# Shaping a nanobody against a bleomycin resistance protein

The target is a bacterial bleomycin resistance protein. The site pairs a helical face, largely nonpolar with charges at its rim, with a neighbouring strand whose backbone is open to hydrogen bonding.

Target sequence: MSDTISHGIRFGRIAPTLSTRDLDRALAFYVGALGFRVAFRNGDPVGFVILRKDDAELHLTLQPRHRASPANVAHLMVDDVDALHALCKAHGLRIVRGVQDKEYGLRAFVFEDPDGNRIDVGQRLDL

Starting nanobody: QVQLQESGGGLVQTGGSLRLSCKASGRPSKAGVRAWSRQAPGKQREFVASISRSGSDAYYSGSVKGRFTVSRDNAKETVYLQMNDLKPEDSAVYYCAALDLDVTNSPEELDWYWGRGTQVTVSS

Backbone model:
Amino acid sequence: MSDTISHGIRFGRIAPTLSTRDLDRALAFYVGALGFRVAFRNGDPVGFVILRKDDAELHLTLQPRHRASPANVAHLMVDDVDALHALCKAHGLRIVRGVQDKEYGLRAFVFEDPDGNRIDVGQRLDL
Amino acid sequence: QVQLQESGGGLVQTGGSLRLSCKASGRPSKAGVRAWSRQAPGKQREFVASISRSGSDAYYSGSVKGRFTVSRDNAKETVYLQMNDLKPEDSAVYYCAALDLDVTNSPEELDWYWGRGTQVTVSS
Repeated sequence: MSDTISHGIRFGRIAPTLSTRDLDRALAFYVGALGFRVAFRNGDPVGFVILRKDDAELHLTLQPRHRASPANVAHLMVDDVDALHALCKAHGLRIVRGVQDKEYGLRAFVFEDPDGNRIDVGQRLDL
Repeated sequence: QVQLQESGGGLVQTGGSLRLSCKASGRPSKAGVRAWSRQAPGKQREFVASISRSGSDAYYSGSVKGRFTVSRDNAKETVYLQMNDLKPEDSAVYYCAALDLDVTNSPEELDWYWGRGTQVTVSS
């Protein structure tokens, strides 16, 4: 019988915190173009926001010296990868990896947001 | 509270142009992201364009990119939507919106402030 360590602690969800050099620019994209809403804000002037859309939640923090990581910093599940991919291209965002059906059961692509944060996007292939 | 008033809508022929304006009042000088959306009869409201506070970053829906240009004049508290090469499918009520993070109201006011809308009708 294999043993699994149990702490009695139930985990919930975890949300990525993305850095932006320009909060208004990031909001024009995430809120304006993608339809997120601001669920929380902090700072004077505002330097941190929580964004939500449907089941998705992400956090933005103002970091004027932000340097983008070459690694994916978030994974986003959507119901229509092709539609989001087309929207990203229409806005001139860099597509790091084009749309592919992955062997692990997702249709996926990777884009960079306006601050160069790499977002891995997936859609479940099964019904 | 930010109050928004659209103007510049009307009837125009296919291929024509219109410029919409949206003036902000109440708390106008600090409004951050501004946007345009539209709603045709029997359809859901759809995103048209958004623009950052500085005006230097703009985003467009695929259906209007290359034909529409959003801009803003912060001294006049006004955002504009220049609509060129209009098509019958652009016919809708156009709404402007503002996102103002300096407001300290409840979470329900973290959504867009919307204007009353202006009708654009493109005849074939």

Numbering runs sequentially along each chain rather than following an antibody scheme. All structures and binding outcomes here are computational predictions, and none has been measured. Each step modifies the baseline, the best design so far, and its substitutions carry forward only where stated.

## CDR3 by the strand, CDR2 on the helices

The first step changes binder Leu101 to Gln. This CDR3 leucine rests against target Leu27, Val38, Arg41 and Val46, and its backbone hydrogen-bonds to Arg41. Computed binding goes down. No reliable pose emerges, probably because a polar amide suits this greasy patch poorly.

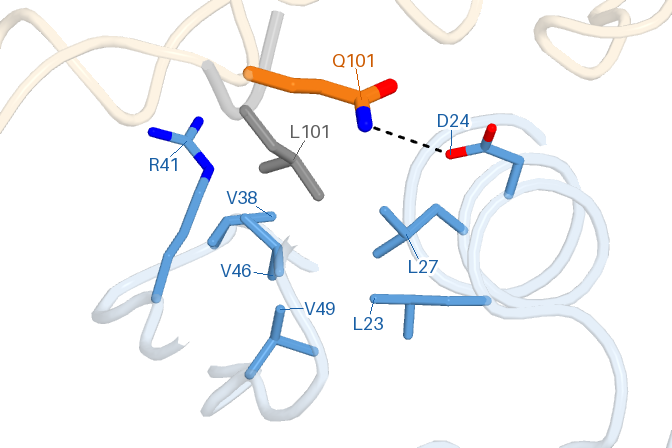
Leu101 to Gln, with the old side chain gray, the new one orange, and target residues including Leu27, Val38 and Val46 blue. In every panel, a dashed line is a polar contact in that particular model; some don't hold up in repeat predictions, and the text doesn't count them.

Next come binder Tyr59 to Trp and Thr104 to Trp. The CDR2 tyrosine lies on target Ala28, Phe29, Ala33, His91 and Pro114, while the threonine only grazes target Arg41. Computed binding holds level. Trp59 trades target Ala33 for Leu93 and Trp104 finds no lasting partner, suggesting that the extra bulk fits but adds little.

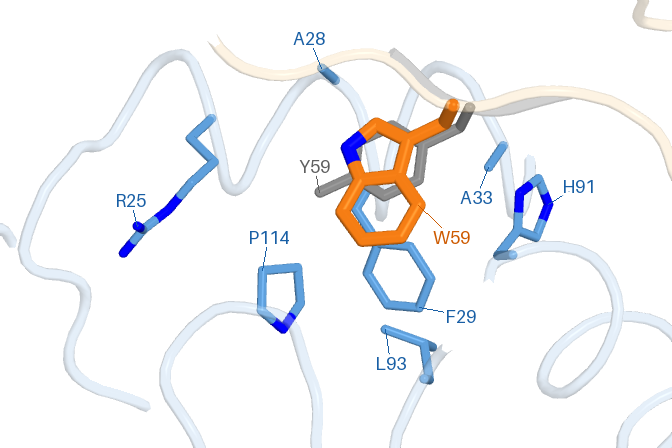
Tyr59 to Trp near target Phe29, His91 and Leu93.

Binder Leu101 to His and Thr104 to Glu alter the contact with the target's Leu27 patch and the light touch on its Arg41. Computed binding goes down sharply, leaving no dependable pose. Putting a polar group at 101 is a plausible cause, as with glutamine, though the glutamate may contribute.

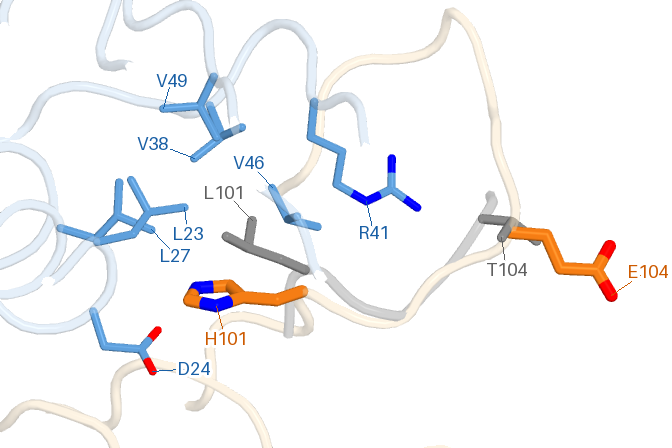
Leu101 to His and Thr104 to Glu, with target Leu27, Val38 and Arg41.

The following step takes binder Ser50 to Arg and Leu110 to Arg. The serine hydrogen-bonds to the backbone of target Ala28 and touches target Gly32; the leucine covers target Val38, Ala39 and Arg41. Computed binding falls steeply, and the nanobody cannot be placed with confidence. One arginine may crowd the helix, and the other may be repelled by the positively charged strand.

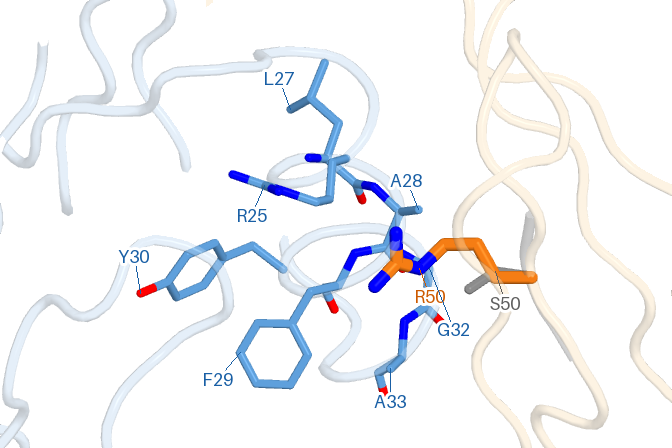
Ser50 to Arg, laid onto the earlier pose beside target Ala28 and Gly32.

Binder Thr104 to Gly and Leu110 to Val replace a residue skimming target Arg41 and one lying along target Val38, Ala39 and Arg41. Computed binding goes up, and this becomes the baseline. Val110 makes a backbone-to-backbone hydrogen bond with target Val38, and binder Glu109 gains a salt bridge to target Arg37, although binder Leu99 leaves target Leu27. Smaller side chains may let the loop settle against the strand, but neither substitution can be credited alone.

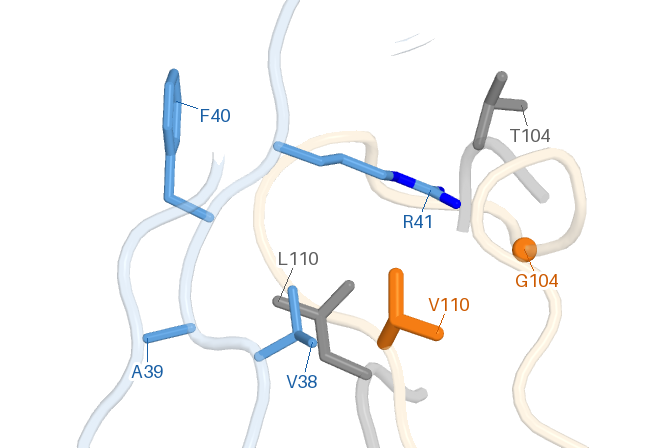
Leu110 to Val and Thr104 to Gly along target Val38 to Arg41.

## The helical face and its charged rim

In CDR2, binder Ile51 to Pro accompanies Asp57 to Trp. The isoleucine hardly reaches target Ala28; the aspartate leans on target Arg25, near the like-charged target Asp22. Computed binding drops a long way, with no trustworthy pose. Any relief of repulsion is perhaps outweighed by proline distorting the backbone or tryptophan crowding the rim.

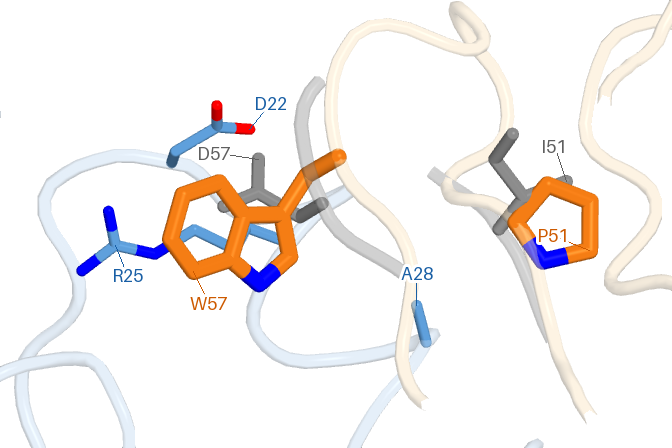
Asp57 to Trp and Ile51 to Pro near target Asp22, Arg25 and Ala28.

Binder Tyr59 to Thr is paired with Val103 to Ile. The tyrosine spans the target patch around Phe29 and His91, while the valine bonds through its backbone to target Arg41. The result is a large fall in computed binding. The pose is uncertain, but threonine is probably too short to cover what the ring covers.

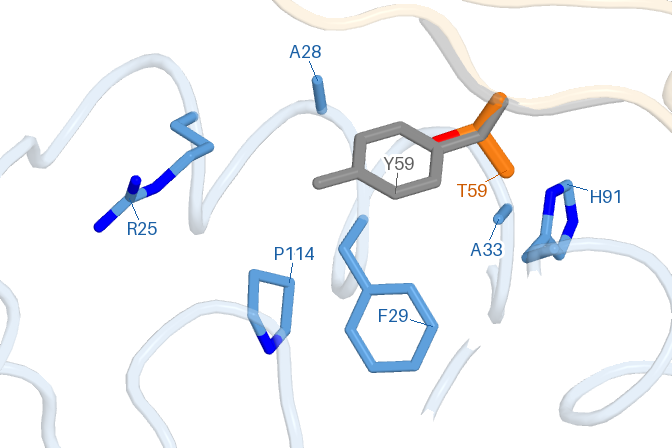
Tyr59 to Thr, laid onto the earlier pose by target Phe29, His91 and Pro114.

Another step changes binder Ser52 to Thr and Gly104 to Lys. The serine brushes target Asp24, Arg25 and Ala28, and the glycine brushes target Arg41. Computed binding goes down. Thr52 presses on target Asp24 and Arg25, while binder Ser50 loses target Gly32. The added methyl may shift CDR2, or the lysine's charge may be unwelcome near the arginine.

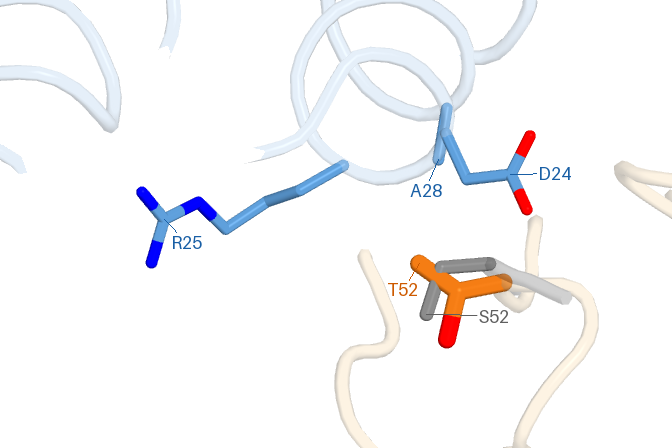
Ser52 to Thr beside target Asp24, Arg25 and Ala28.

Binder Tyr59 to Phe and Ser106 to Pro involve the ring on the target's Phe29 and His91 patch and a serine whose backbone bonds to target Arg41. Computed binding rises, and both join the baseline. Phe59 keeps the ring's contacts except target Ala33, so the hydroxyl seems dispensable. Pro106 now rests against that arginine and may stiffen the loop, though the two effects cannot be separated.

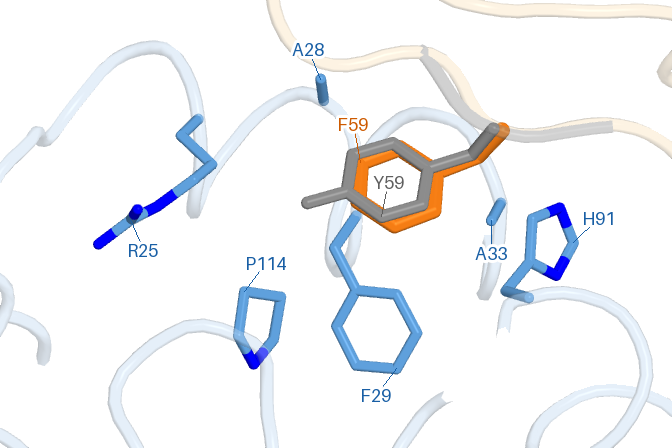
Tyr59 to Phe among target Ala28, Phe29, His91 and Pro114.

Binder Ser50 to Val and Phe59 to Leu follow. Both old residues touch target Ala28, the serine also hydrogen-bonding to its backbone. Computed binding goes far down. Val50 contacts target Ala28 and Gly32 but cannot make that bond, and Leu59 retains only target Phe29 and His91. Either loss could be responsible.

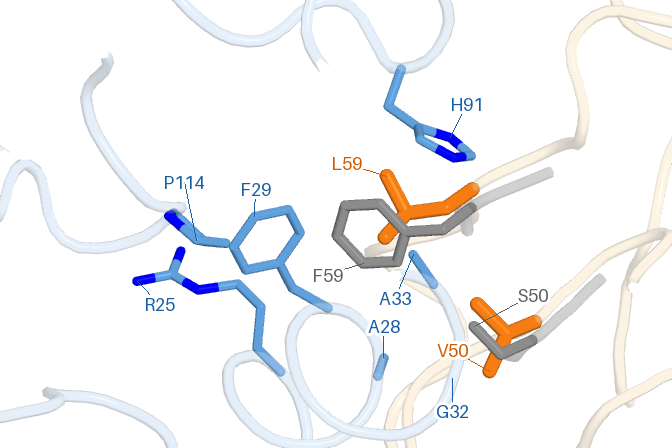
Phe59 to Leu and Ser50 to Val, with target Ala28, Phe29 and His91.

## The nonpolar patches and CDR1

Binder Leu101 to Ile reshapes the side chain lying on target Leu27, Val38 and Val46. Computed binding is essentially unchanged. Isoleucine gives up target Val38, picks up Leu23 and Arg41, and keeps the backbone hydrogen bond. Nonpolar character appears to matter more here than branching.

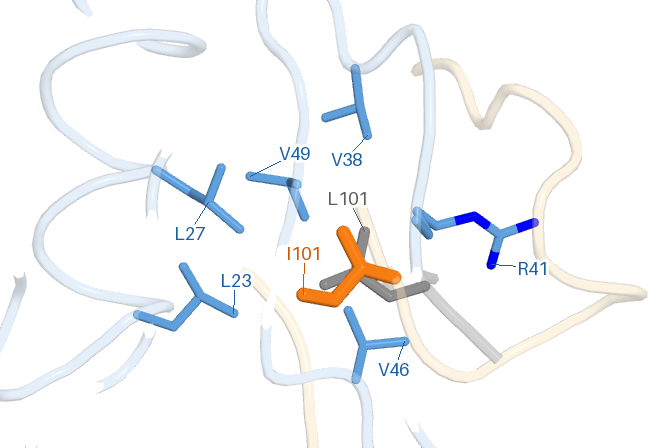
Leu101 to Ile near target Leu23, Leu27, Val38 and Val46.

With binder Ser50 to Arg and Phe59 to His, the affected contacts are the hydrogen bond to target Ala28 and the ring's seat around target Phe29. Computed binding plunges, and no convincing pose is found. Arginine may again be too large, and histidine may be too polar.

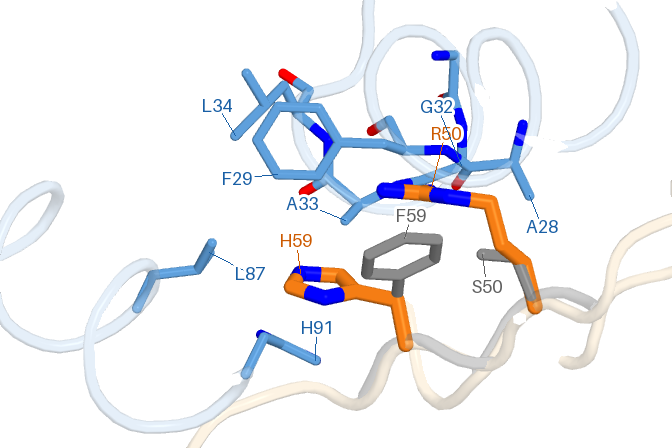
Phe59 to His and Ser50 to Arg, laid onto the earlier pose by target Ala28, Phe29 and His91.

In CDR1, binder Gly32 to Asn adds a side chain where the glycine scarcely meets target Asp24. Computed binding goes up strongly, giving a new baseline. Asn32 hydrogen-bonds to that aspartate, while binder Val33 stops touching it. This lone substitution accounts for the gain, most likely because its amide gives the carboxylate a well-placed donor.

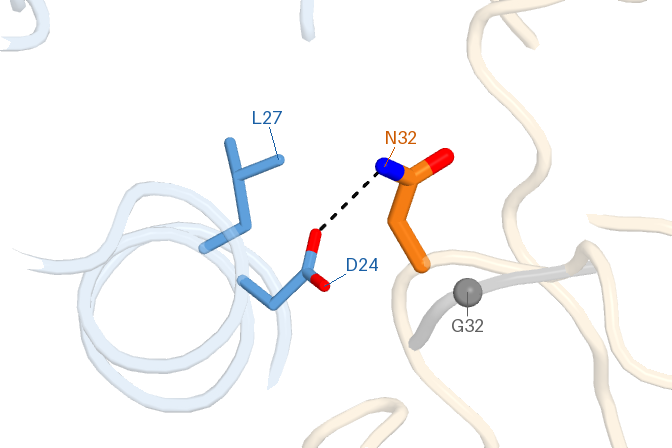
Gly32 to Asn beside target Asp24 and Leu27.

## CDR3 around the target's Arg41

Binder Pro107 to Asn changes a residue in faint contact with target Ala39. Computed binding stays about the same. The asparagine only skims target Ala39 and Phe40. Binder Pro106 gains a backbone hydrogen bond to target Arg41 while binder Glu109 loses target Ala39, changes that may cancel.

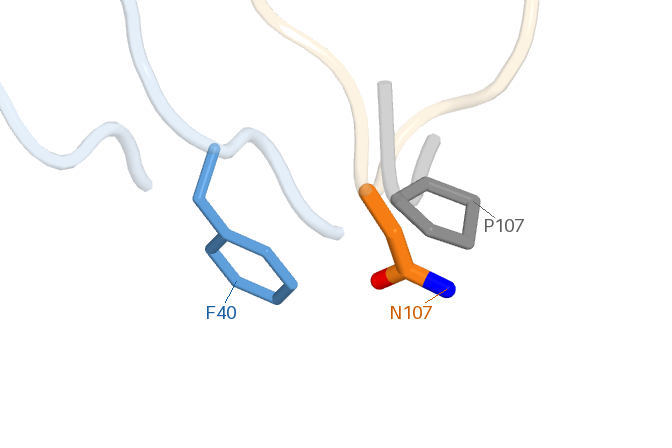
Pro107 to Asn near target Phe40.

Binder Val103 to Leu is then combined with Pro107 to Asn; the valine's backbone bonds to target Arg41, and the proline grazes target Ala39. There is no clear shift in computed binding. Leu103 keeps the bond and Asn107 has no steady partner, so these side chains probably contribute little.

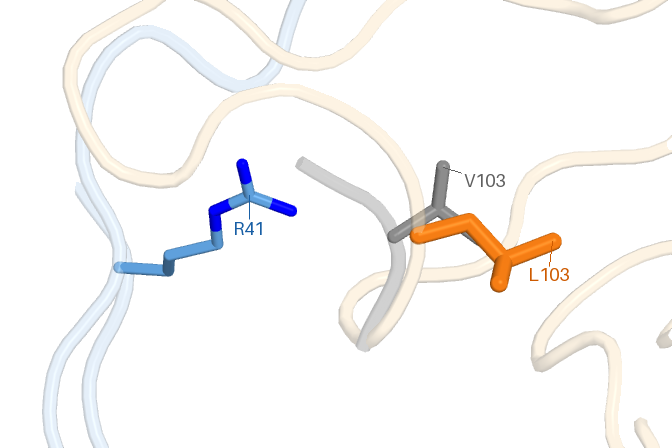
Val103 to Leu beside target Arg41.

Binder Leu101 to Ile and Val103 to Leu alter two residues whose backbones bond to target Arg41, the first also covering target Leu27, Val38 and Val46. Computed binding remains level. Both bonds persist, and Ile101 exchanges target Val38 for Leu23. Elsewhere, added packing may be offset by binder Asn105 losing its bond to the same arginine.

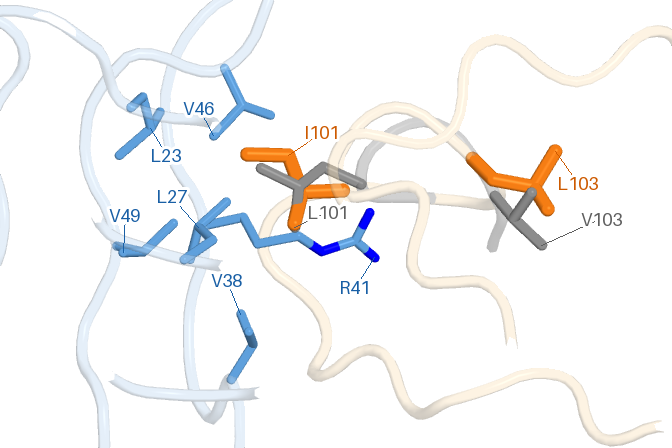
Leu101 to Ile and Val103 to Leu, with target Leu23, Leu27, Arg41 and Val46.

## The whole interface

The best design carries Gly32 to Asn, Tyr59 to Phe, Thr104 to Gly, Ser106 to Pro and Leu110 to Val. Its computed binding is far above that of the start, and its interface is confidently predicted.

Final nanobody: QVQLQESGGGLVQTGGSLRLSCKASGRPSKANVRAWSRQAPGKQREFVASISRSGSDAFYSGSVKGRFTVSRDNAKETVYLQMNDLKPEDSAVYYCAALDLDVGNPPEEVDWYWGRGTQVTVSS

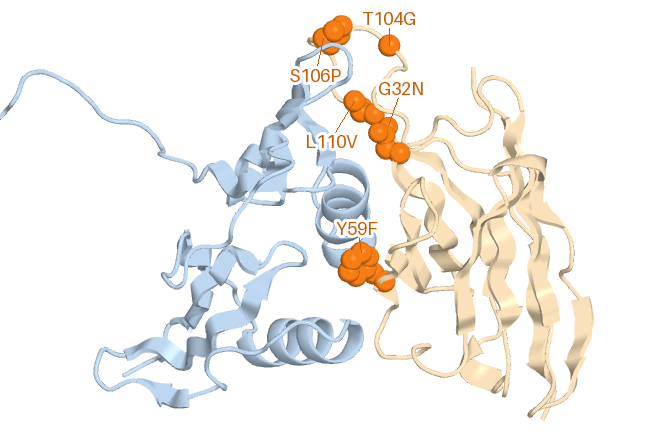
The final complex, with the target pale blue, the binder pale orange, and side chains that differ from the start as orange spheres.

On the helices, the predictions favor polar partners for target Asp24, supplied by binder Asn32 and a salt bridge from binder Arg53. They favor a small hydrogen-bond donor at binder position 50 and a broad aromatic ring at 59, although both positions change only alongside other substitutions. Binder position 101 calls for leucine or isoleucine against target Leu27 and Val46.

Along the strand, the predictions favor backbone hydrogen bonds from CDR3 to target Val38 and Arg41, with a compact binder Val110 and with binder Glu109 facing target Arg37. The swaps tried at binder positions 103 and 107 show no benefit.

The binder choices to avoid are polar side chains at 101 and, on the weaker evidence of paired substitutions, Thr, Leu or His at 59, Arg or Val at 50, Arg at 110, Pro51 with Trp57, and Thr52 with Lys104.